# A nanobody against an integral membrane protein from Mytilinidiales

The target was an integral membrane protein from the fungal order Mytilinidiales, possibly represented here by just one domain. The binder was a nanobody (VHH).

Target sequence: MAAPNKILLSAAALHTLLSAAHTASGLTMFKDPAFARLPAILTKRVQAGWFEGSVFFAMLGLINYRWAHSGLADSTELGVAGLISLVCFGAGGWYAKSGDKAGGVLLTFAGLLQGVGVRSVL

Starting nanobody: DVQLVESGGGLVQAGGSLRVSCAASGRTDYVRAMGWFRQAPGKEREFVAAIRWLVGITYYADSVKGRFTISRDSAKNTVYLQMNSLKPEDTAVYYCAASESPNPDDAYDEDAYPYWGQGTQVTVSS

The predicted pose of the binder on its target:
């Protein structure tokens, strides 16, 4: 029986931790009184999007875990890997530009780790 | 379970060419690599060539590099081994094998291949 790919296991762990950190960050961030100055609908939309992002990281954790054990099955999964990279590097750049340098570094590293891991099972 | 059926073996003169094929059926959606191993009489089975299924990266034993080409037809779940410039030393039973391993380095390791064909005889006369 083949051992799972260690790079993709690391990516799975990182994305799972990012899901938890992203959730905790949101719970703190939305206590900021600046949100009371926004129309309620805008605050609700931001909250929904933020916690959908937390679920997204959880899904990435699961996907990277499966790929660590099974490799990528077909070109559709290569497409999913490309979309993950697009989101990680895109959001990483966006956070860095907006002044969240720690978030930018973490997302960029997550994208690099996932990309190297995917390449290592091709 | 994956079933593997080889075909195309035979008798050929030294310097000649032969193509063997292996068709996979059954639970093939978990297959990540297919390969060829060979066993000459009185010798241990040895790695010949392998191909990663998704992107087609190939691996060869040093003894066959430049002479043998492995390829695949993913629509037919079939792998081919084109054997050129054949030598009497290439005479063997050629076995098709399939692996579910996610790791490319396992391509060389016959223990990473749980599925095997019955083999096809290739005989190269001098």
């Amino acid at each position: 029986m083949a051992a799972p790919n260690k790079i993709l296991l690391s990516a799975a762990a990182l994305h799972t931790l990012l899901s938890a950190a992203h959730t905790a960050s949101g719970l703190t961030m939305f206590k900021d009184p600046a949100f009371a100055r926004l129309p309620a609908i805008l605050t609700k939309r931001v909250q929904a999007g933020w916690f959908e992002g937390s679920v997204f990281f959880a899904m990435l954790g699961l996907i990277n875990y499966r790929w660590a054990h099974s490799g990528l099955a077909d070109s559709t999964e290569l497409g999913v890997a490309g979309l993950i990279s697009l989101v990680c590097f895109g959001a990483g750049g966006w956070y860095a530009k907006s002044g969240d340098k720690a978030g930018g570094v973490l997302l960029t590293f997550a994208g690099l780790l996932q990309g190297v891991g995917v390449r290592s099972v091709l | 379970d994956v079933q593997l059926v080889e075909s195309g073996g035979g008798l050929v003169q030294a310097g000649g060419s032969l193509r063997v094929s292996c068709a996979a059926s059954g639970r093939t959606d978990y297959v990540r690599a297919m390969g060829w191993f060979r066993q000459a009489p009185g010798k241990e089975r040895e790695f010949v060539a392998a191909i990663r299924w998704l992107v087609g990266i190939t691996y060869y034993a040093d003894s066959v590099k430049g002479r043998f080409t492995i390829s695949r037809d993913s629509a037919k779940n079939t792998v081919y081994l084109q054997m050129n410039s054949l030598k009497p030393e290439d005479t063997a039973v050629y076995y098709c094998a399939a692996s579910e391993s996610p790791n490319p380095d396992d391509a060389y390791d016959e223990d990473a291949y749980p599925y095997w064909g019955q083999g096809t005889q290739v005989t190269v006369s001098s």

The site comprised the target's N-terminal segment (Ala2 to Asn5), a helix and loop region between Trp67 and Leu78, and its C-terminal segment (Arg119 to Leu122). Residues are numbered sequentially along each chain, without an antibody scheme. All structures and outcomes were computed rather than measured, so every effect on binding is a prediction.

The starting nanobody, the first incumbent, engaged the site with its three complementarity-determining loops, CDR1 to CDR3. Each candidate was made from the incumbent, the best design so far, and compared with it.

## 1. R32K and L54K

The combination of R32K in CDR1 and L54K in CDR2 was predicted to be strongly deleterious. In the incumbent, Arg32 hydrogen-bonded to the backbone of target Ser70 and rested against Ala73, while binder Leu54 lay against target Leu72, Asp74 and Leu78. The candidate could not be placed reliably, leaving its contacts unknown. Lysine retains arginine's charge but lacks its planar guanidinium group, and at position 54 it brought charge to a partly nonpolar patch. Either change could have been responsible.

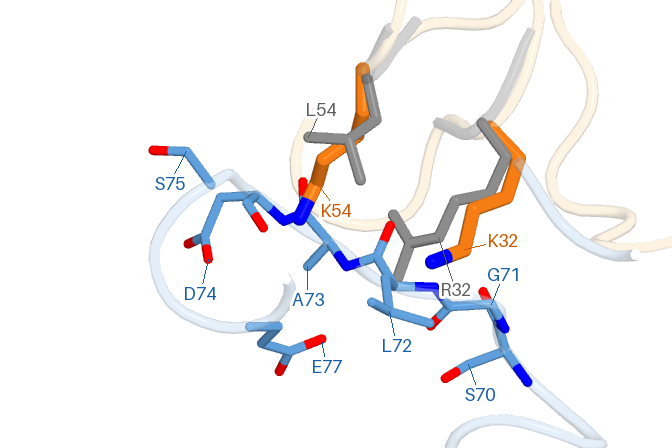
R32K and L54K overlaid on the incumbent's pose near target Ser70, Leu72, Ala73 and Asp74, with old side chains gray, new ones orange and target residues blue. Dashes in these pictures mark polar contacts in a single prediction; a bond that most other predictions lack is treated as absent in the text.

## 2. R32N and P102Q

Pairing R32N with P102Q in CDR3 also gave a strongly deleterious prediction. Binder Pro102 had lain against target His69, and no dependable binding geometry emerged for the candidate. Asparagine may have been too short to reach the target's Ser70 backbone, while the loss of proline may have loosened CDR3. The starting design remained the incumbent.

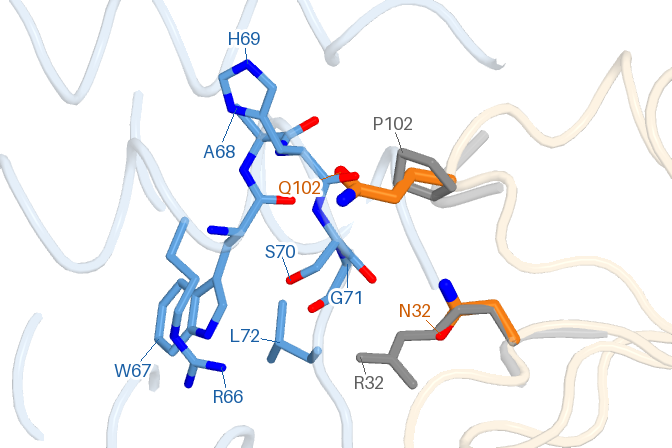
R32N and P102Q superimposed on the incumbent's pose, beside target residues Arg66 to Leu72.

## 3. E100N and A107V

Two CDR3 substitutions, E100N and A107V, were together predicted to be beneficial. Binder Glu100 had only grazed target Ser70, and Asn100 made no persistent contact. Neither alanine nor valine at position 107 engaged the target steadily. Direct contacts therefore did not explain the gain, although removing a negative charge or altering the loop's conformation might have contributed. Both substitutions were carried forward in the new incumbent.

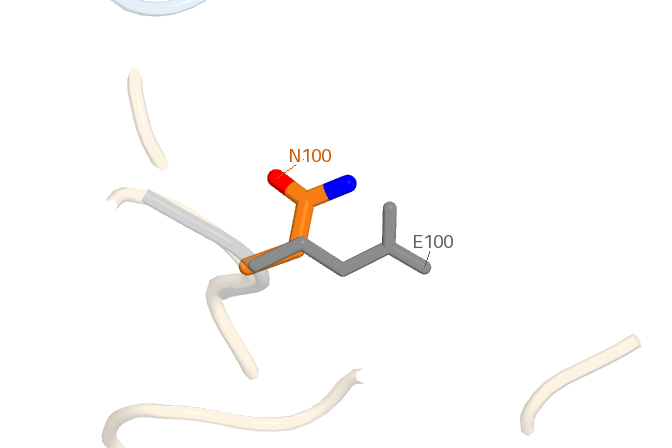
The E100N substitution, with no target residue near enough to be drawn.

## 4. R52M and L54D

Within CDR2, R52M with L54D was predicted to be severely deleterious. Binder Arg52 had hydrogen-bonded to the backbone of target Val121 and Leu122 while lying against Leu122. Methionine offers a long nonpolar chain but no side-chain donor for such bonds. Aspartate at position 54, meanwhile, would have faced the target's leucines and the like charge of Asp74. Either mismatch could explain why no credible complex was obtained.

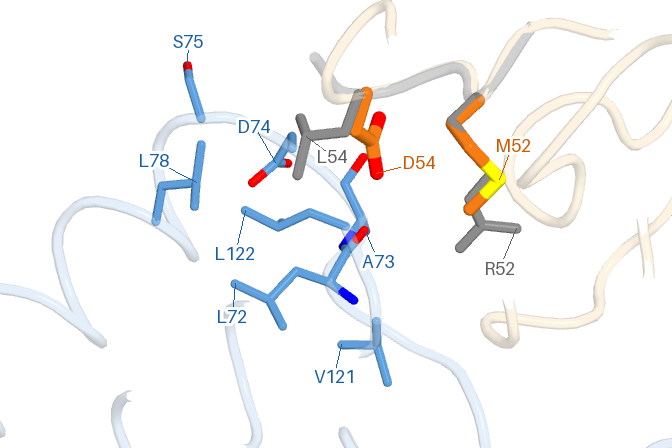
R52M and L54D laid over the incumbent's pose, with target Leu72, Asp74, Leu78, Val121 and Leu122.

## 5. R52G and P102W

A large deleterious effect was predicted for R52G with P102W. In this incumbent, Pro102 nestled against target His69, Ser70 and Val121, a space that may have been too confined for tryptophan. Glycine removed the whole side chain through which binder position 52 had reached the target's C-terminal segment. The candidate's placement was uncertain, and the two effects could not be separated.

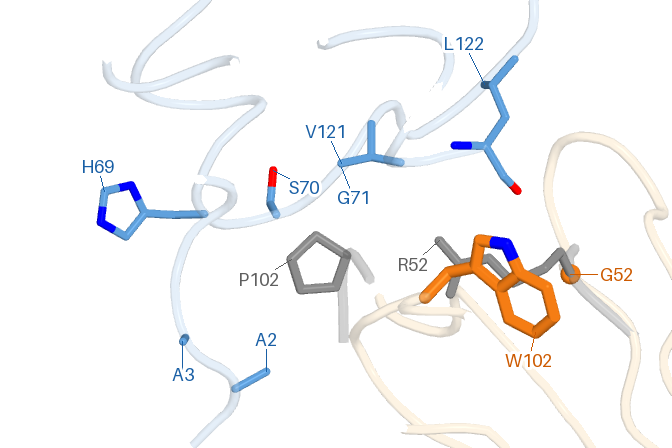
R52G and P102W mapped onto the incumbent's pose, near target His69, Ser70, Val121 and Leu122.

## 6. R52H and N103K

The candidate bearing R52H and N103K was predicted to be strongly deleterious. Asn103 in CDR3 had hydrogen-bonded to the backbone of target Ala3, so the substitutions affected contacts with both ends of the target chain. No reliable pose was found. Histidine and lysine can both donate hydrogen bonds, but the first is shorter than arginine and the second longer than asparagine, which may have put their donors out of position.

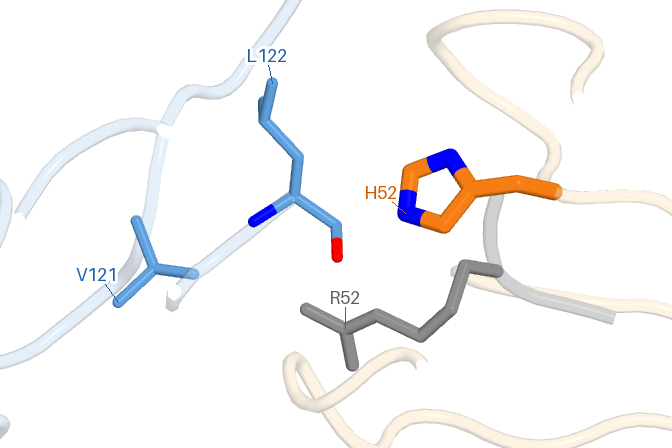
R52H beside target Val121 and Leu122.

## 7. R52F and L54M

For R52F with L54M, the prediction was again severely deleterious. The candidate had no well-defined position on the target. Both new side chains were hydrophobic and might have suited the target's nearby leucines, but phenylalanine could not reproduce the hydrogen bonds of binder Arg52. Nonpolar contact alone may have been insufficient, although a separate cost from replacing branched leucine with flexible methionine remained possible.

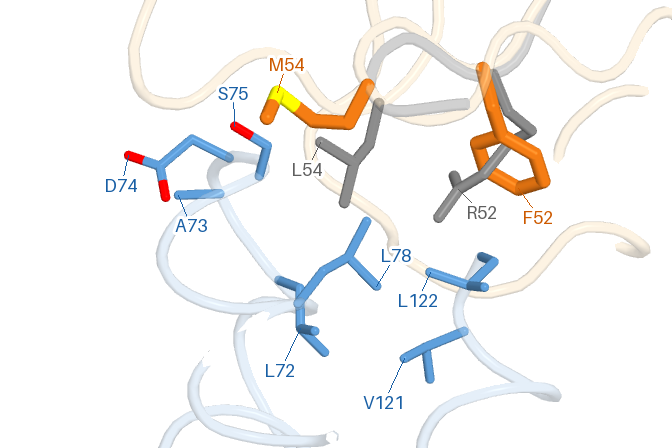
R52F and L54M overlaid on the incumbent's pose, among target Leu72, Asp74, Leu78, Val121 and Leu122.

## 8. R32P and L54M

Combining R32P with L54M was predicted to be highly deleterious. Binder Arg52 was intact this time, yet the complex still could not be modelled with confidence. Proline has no donor to offer the target's Ser70 backbone and may also have distorted CDR1. Because L54M had accompanied the loss of an arginine both here and in the preceding candidate, its own effect was unresolved.

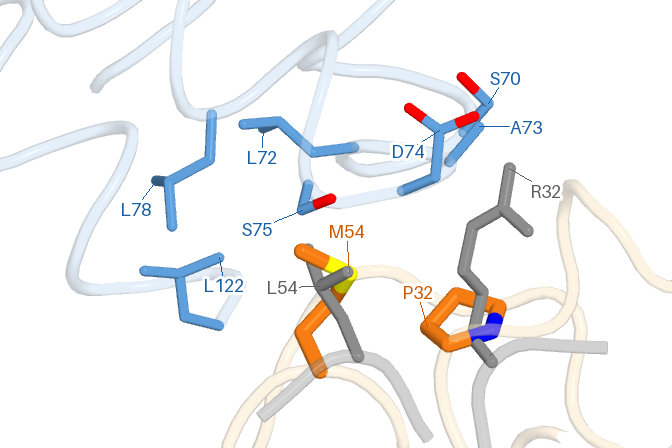
R32P and L54M with target Ser70, Leu72, Ala73, Asp74 and Leu78.

## 9. S101L and P104V

The CDR3 pair S101L and P104V was predicted to have a strongly deleterious effect. Binder Ser101 had made only glancing contact with target Ala2, whereas Pro104 had sat against target Ser120 and Val121. No trustworthy arrangement was obtained for the candidate. Leucine may have crowded a position suited to a small residue, or β-branched valine may have fitted the loop poorly. Candidate 3 remained the incumbent.

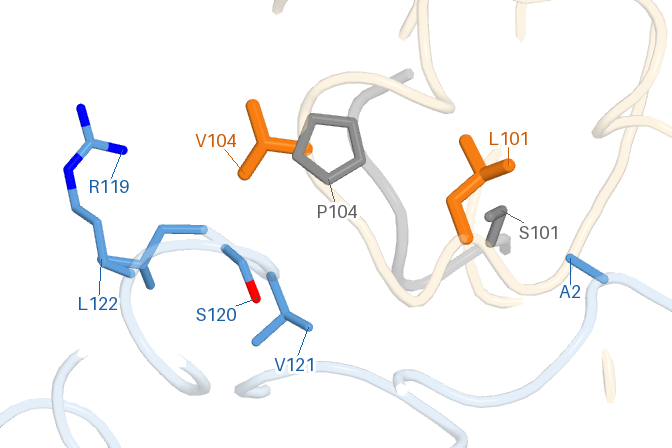
S101L and P104V with target Ala2 and Arg119 to Leu122.

## 10. D29N and P104K

A beneficial effect was predicted for D29N in CDR1 together with P104K. Binder position 29 had no lasting contact with the target before or after. Lys104 kept proline's contact with target Ser120, gave up that with Val121, and formed a main-chain hydrogen bond to the backbone of Ser120.

Proline lacks an amide hydrogen and restricts backbone geometry, so its removal plausibly allowed this bond. Valine had also supplied an amide hydrogen in candidate 9, where its shape or the accompanying S101L may have outweighed any advantage. The loss of charge at position 29 could also have contributed here. Both substitutions passed into the new incumbent.

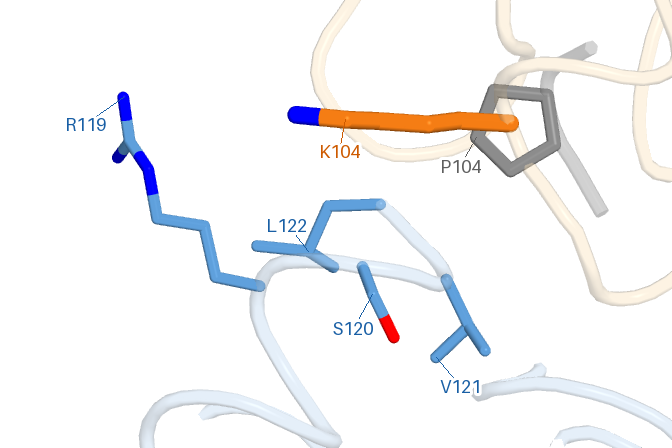
P104K beside target Arg119, Ser120, Val121 and Leu122.

## 11. L54F and K104Y

Introducing aromatic rings through L54F and K104Y was predicted to be severely deleterious. The candidate yielded no convincing pose. Phenylalanine may have been too bulky for leucine's place against target Leu72, Asp74 and Leu78. Tyrosine could in principle have preserved the main-chain bond to target Ser120, so any harm at binder position 104 more likely arose from the change of side chain.

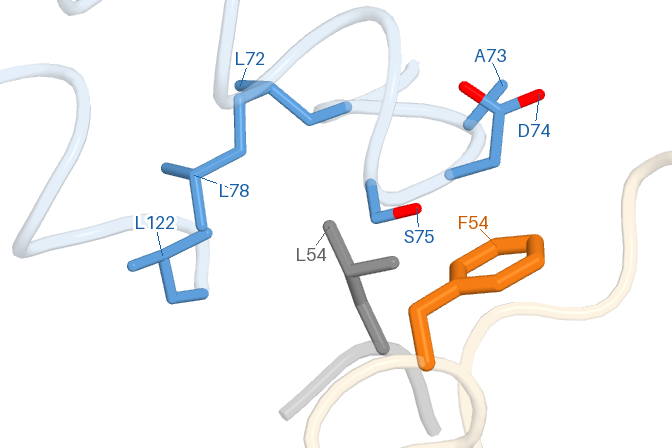
L54F with target residues including Leu72, Asp74, Leu78 and Leu122.

## 12. R32T and R52F

Replacing two arginines, through R32T and R52F, was predicted to be strongly deleterious. These binder residues had bonded to the target backbone at Ser70 and at Val121 and Leu122, respectively. Threonine has little reach and phenylalanine no side-chain donor, and the nanobody also lost positive charge. These deficits may explain why its orientation on the target became uncertain.

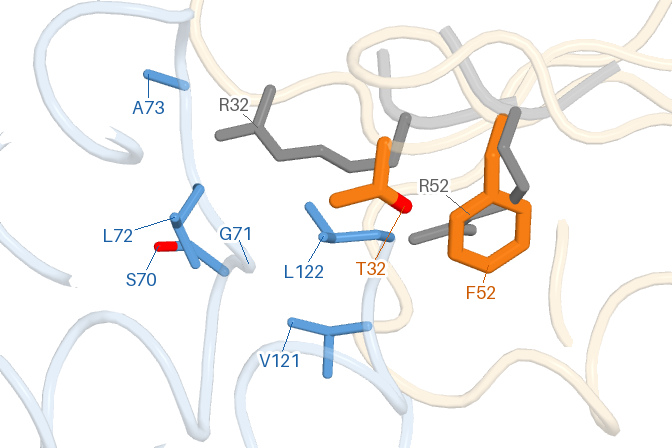
R32T and R52F near target Ser70, Ala73, Val121 and Leu122.

## 13. R52Q and D106S

The prediction for R52Q with D106S was highly deleterious. Asp106 in CDR3 had merely brushed target Ala2, making the loss of binder Arg52 the likelier reason that no reliable complex emerged. Glutamine can donate hydrogen bonds but is shorter and uncharged, suggesting that polarity alone was not enough. A role for Asp106 in shaping its loop could not be excluded.

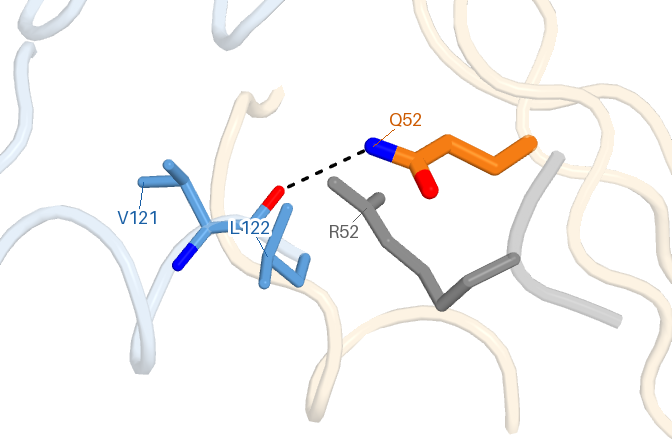
R52Q next to target Val121 and Leu122.

## 14. R52S and S101Y

Together, R52S and S101Y were predicted to be severely deleterious. Serine at binder position 52 was probably too short to reach the target backbone. At position 101, tyrosine, like leucine earlier, added bulk where serine had only skimmed target Ala2. Without a dependable pose, neither explanation could be confirmed. Candidate 10 remained the incumbent.

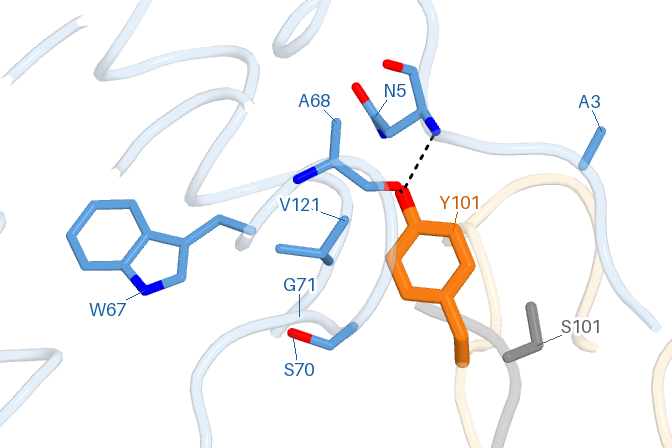
S101Y among target Ala3, Asn5, Trp67, Ala68, Ser70, Gly71 and Val121.

## 15. I57Y and K104A

The pairing of I57Y in CDR2 with K104A was predicted to be beneficial. Binder Ile57 had scarcely reached target Leu122, whereas Tyr57 lay against both Leu122 and Arg119. An aromatic ring offers a broad surface suited to leucine and to arginine's long side chain.

Binder Ala104 retained the main-chain bond to target Ser120 without lysine's packing, and binder Pro102 lost its contact with target Val121. The tyrosine's added contact may have outweighed these losses, although neither substitution was tested alone. Both were retained.

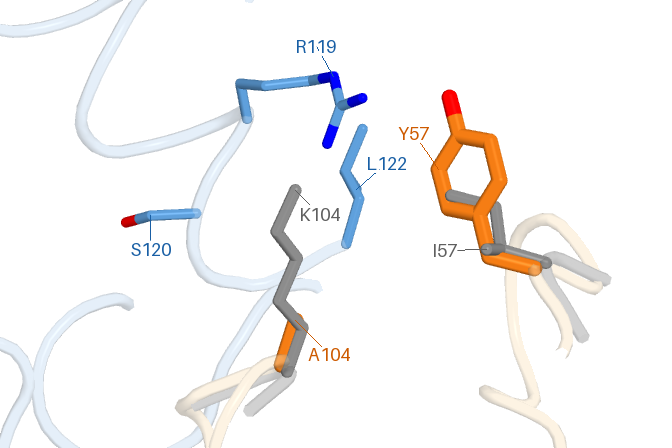
I57Y and K104A with target Arg119, Ser120 and Leu122.

## The resulting design

Candidate 15 was the best design overall, with a confidently modelled interface and a large predicted improvement over the start. It carried D29N, I57Y, E100N, P104A and A107V.

Final nanobody: DVQLVESGGGLVQAGGSLRVSCAASGRTNYVRAMGWFRQAPGKEREFVAAIRWLVGYTYYADSVKGRFTISRDSAKNTVYLQMNSLKPEDTAVYYCAASNSPNADDVYDEDAYPYWGQGTQVTVSS

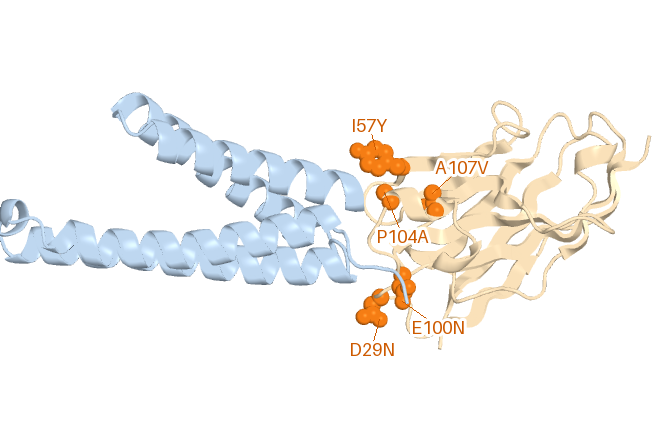
The whole final complex, with the target pale blue, the binder pale orange and side chains that differ from the start as orange spheres.

## What the target wanted from a binder

The predictions favored hydrogen bonds to the target's backbone, supported by nonpolar packing. Binder Arg32 bonded to target Ser70, and binder Arg52 to target Val121 and Leu122, consistent with a need for long, positively charged donors. Binder Asn103 supplied a compact amide that bonded to target Ala3 and, in the final design, Asn5. At position 104, alanine sufficed for a main-chain bond to target Ser120.

For packing, the favored binder residues were Leu54 against target Leu72, Asp74 and Leu78; Val55 against Leu122; aromatic Tyr57 against Arg119 and Leu122; and compact Pro102 against Ala68, His69 and Ser70. Neutral Asn29 and Asn100, along with Val107, accompanied gains without steady contacts.

The predictions disfavored every candidate that replaced Arg32, Arg52, Leu54, Pro102 or Asn103, or enlarged Ser101. Because substitutions always came in pairs, the case for preserving any one residue was inferential, and it was strongest for Arg52, where chemically diverse replacements all accompanied large predicted losses.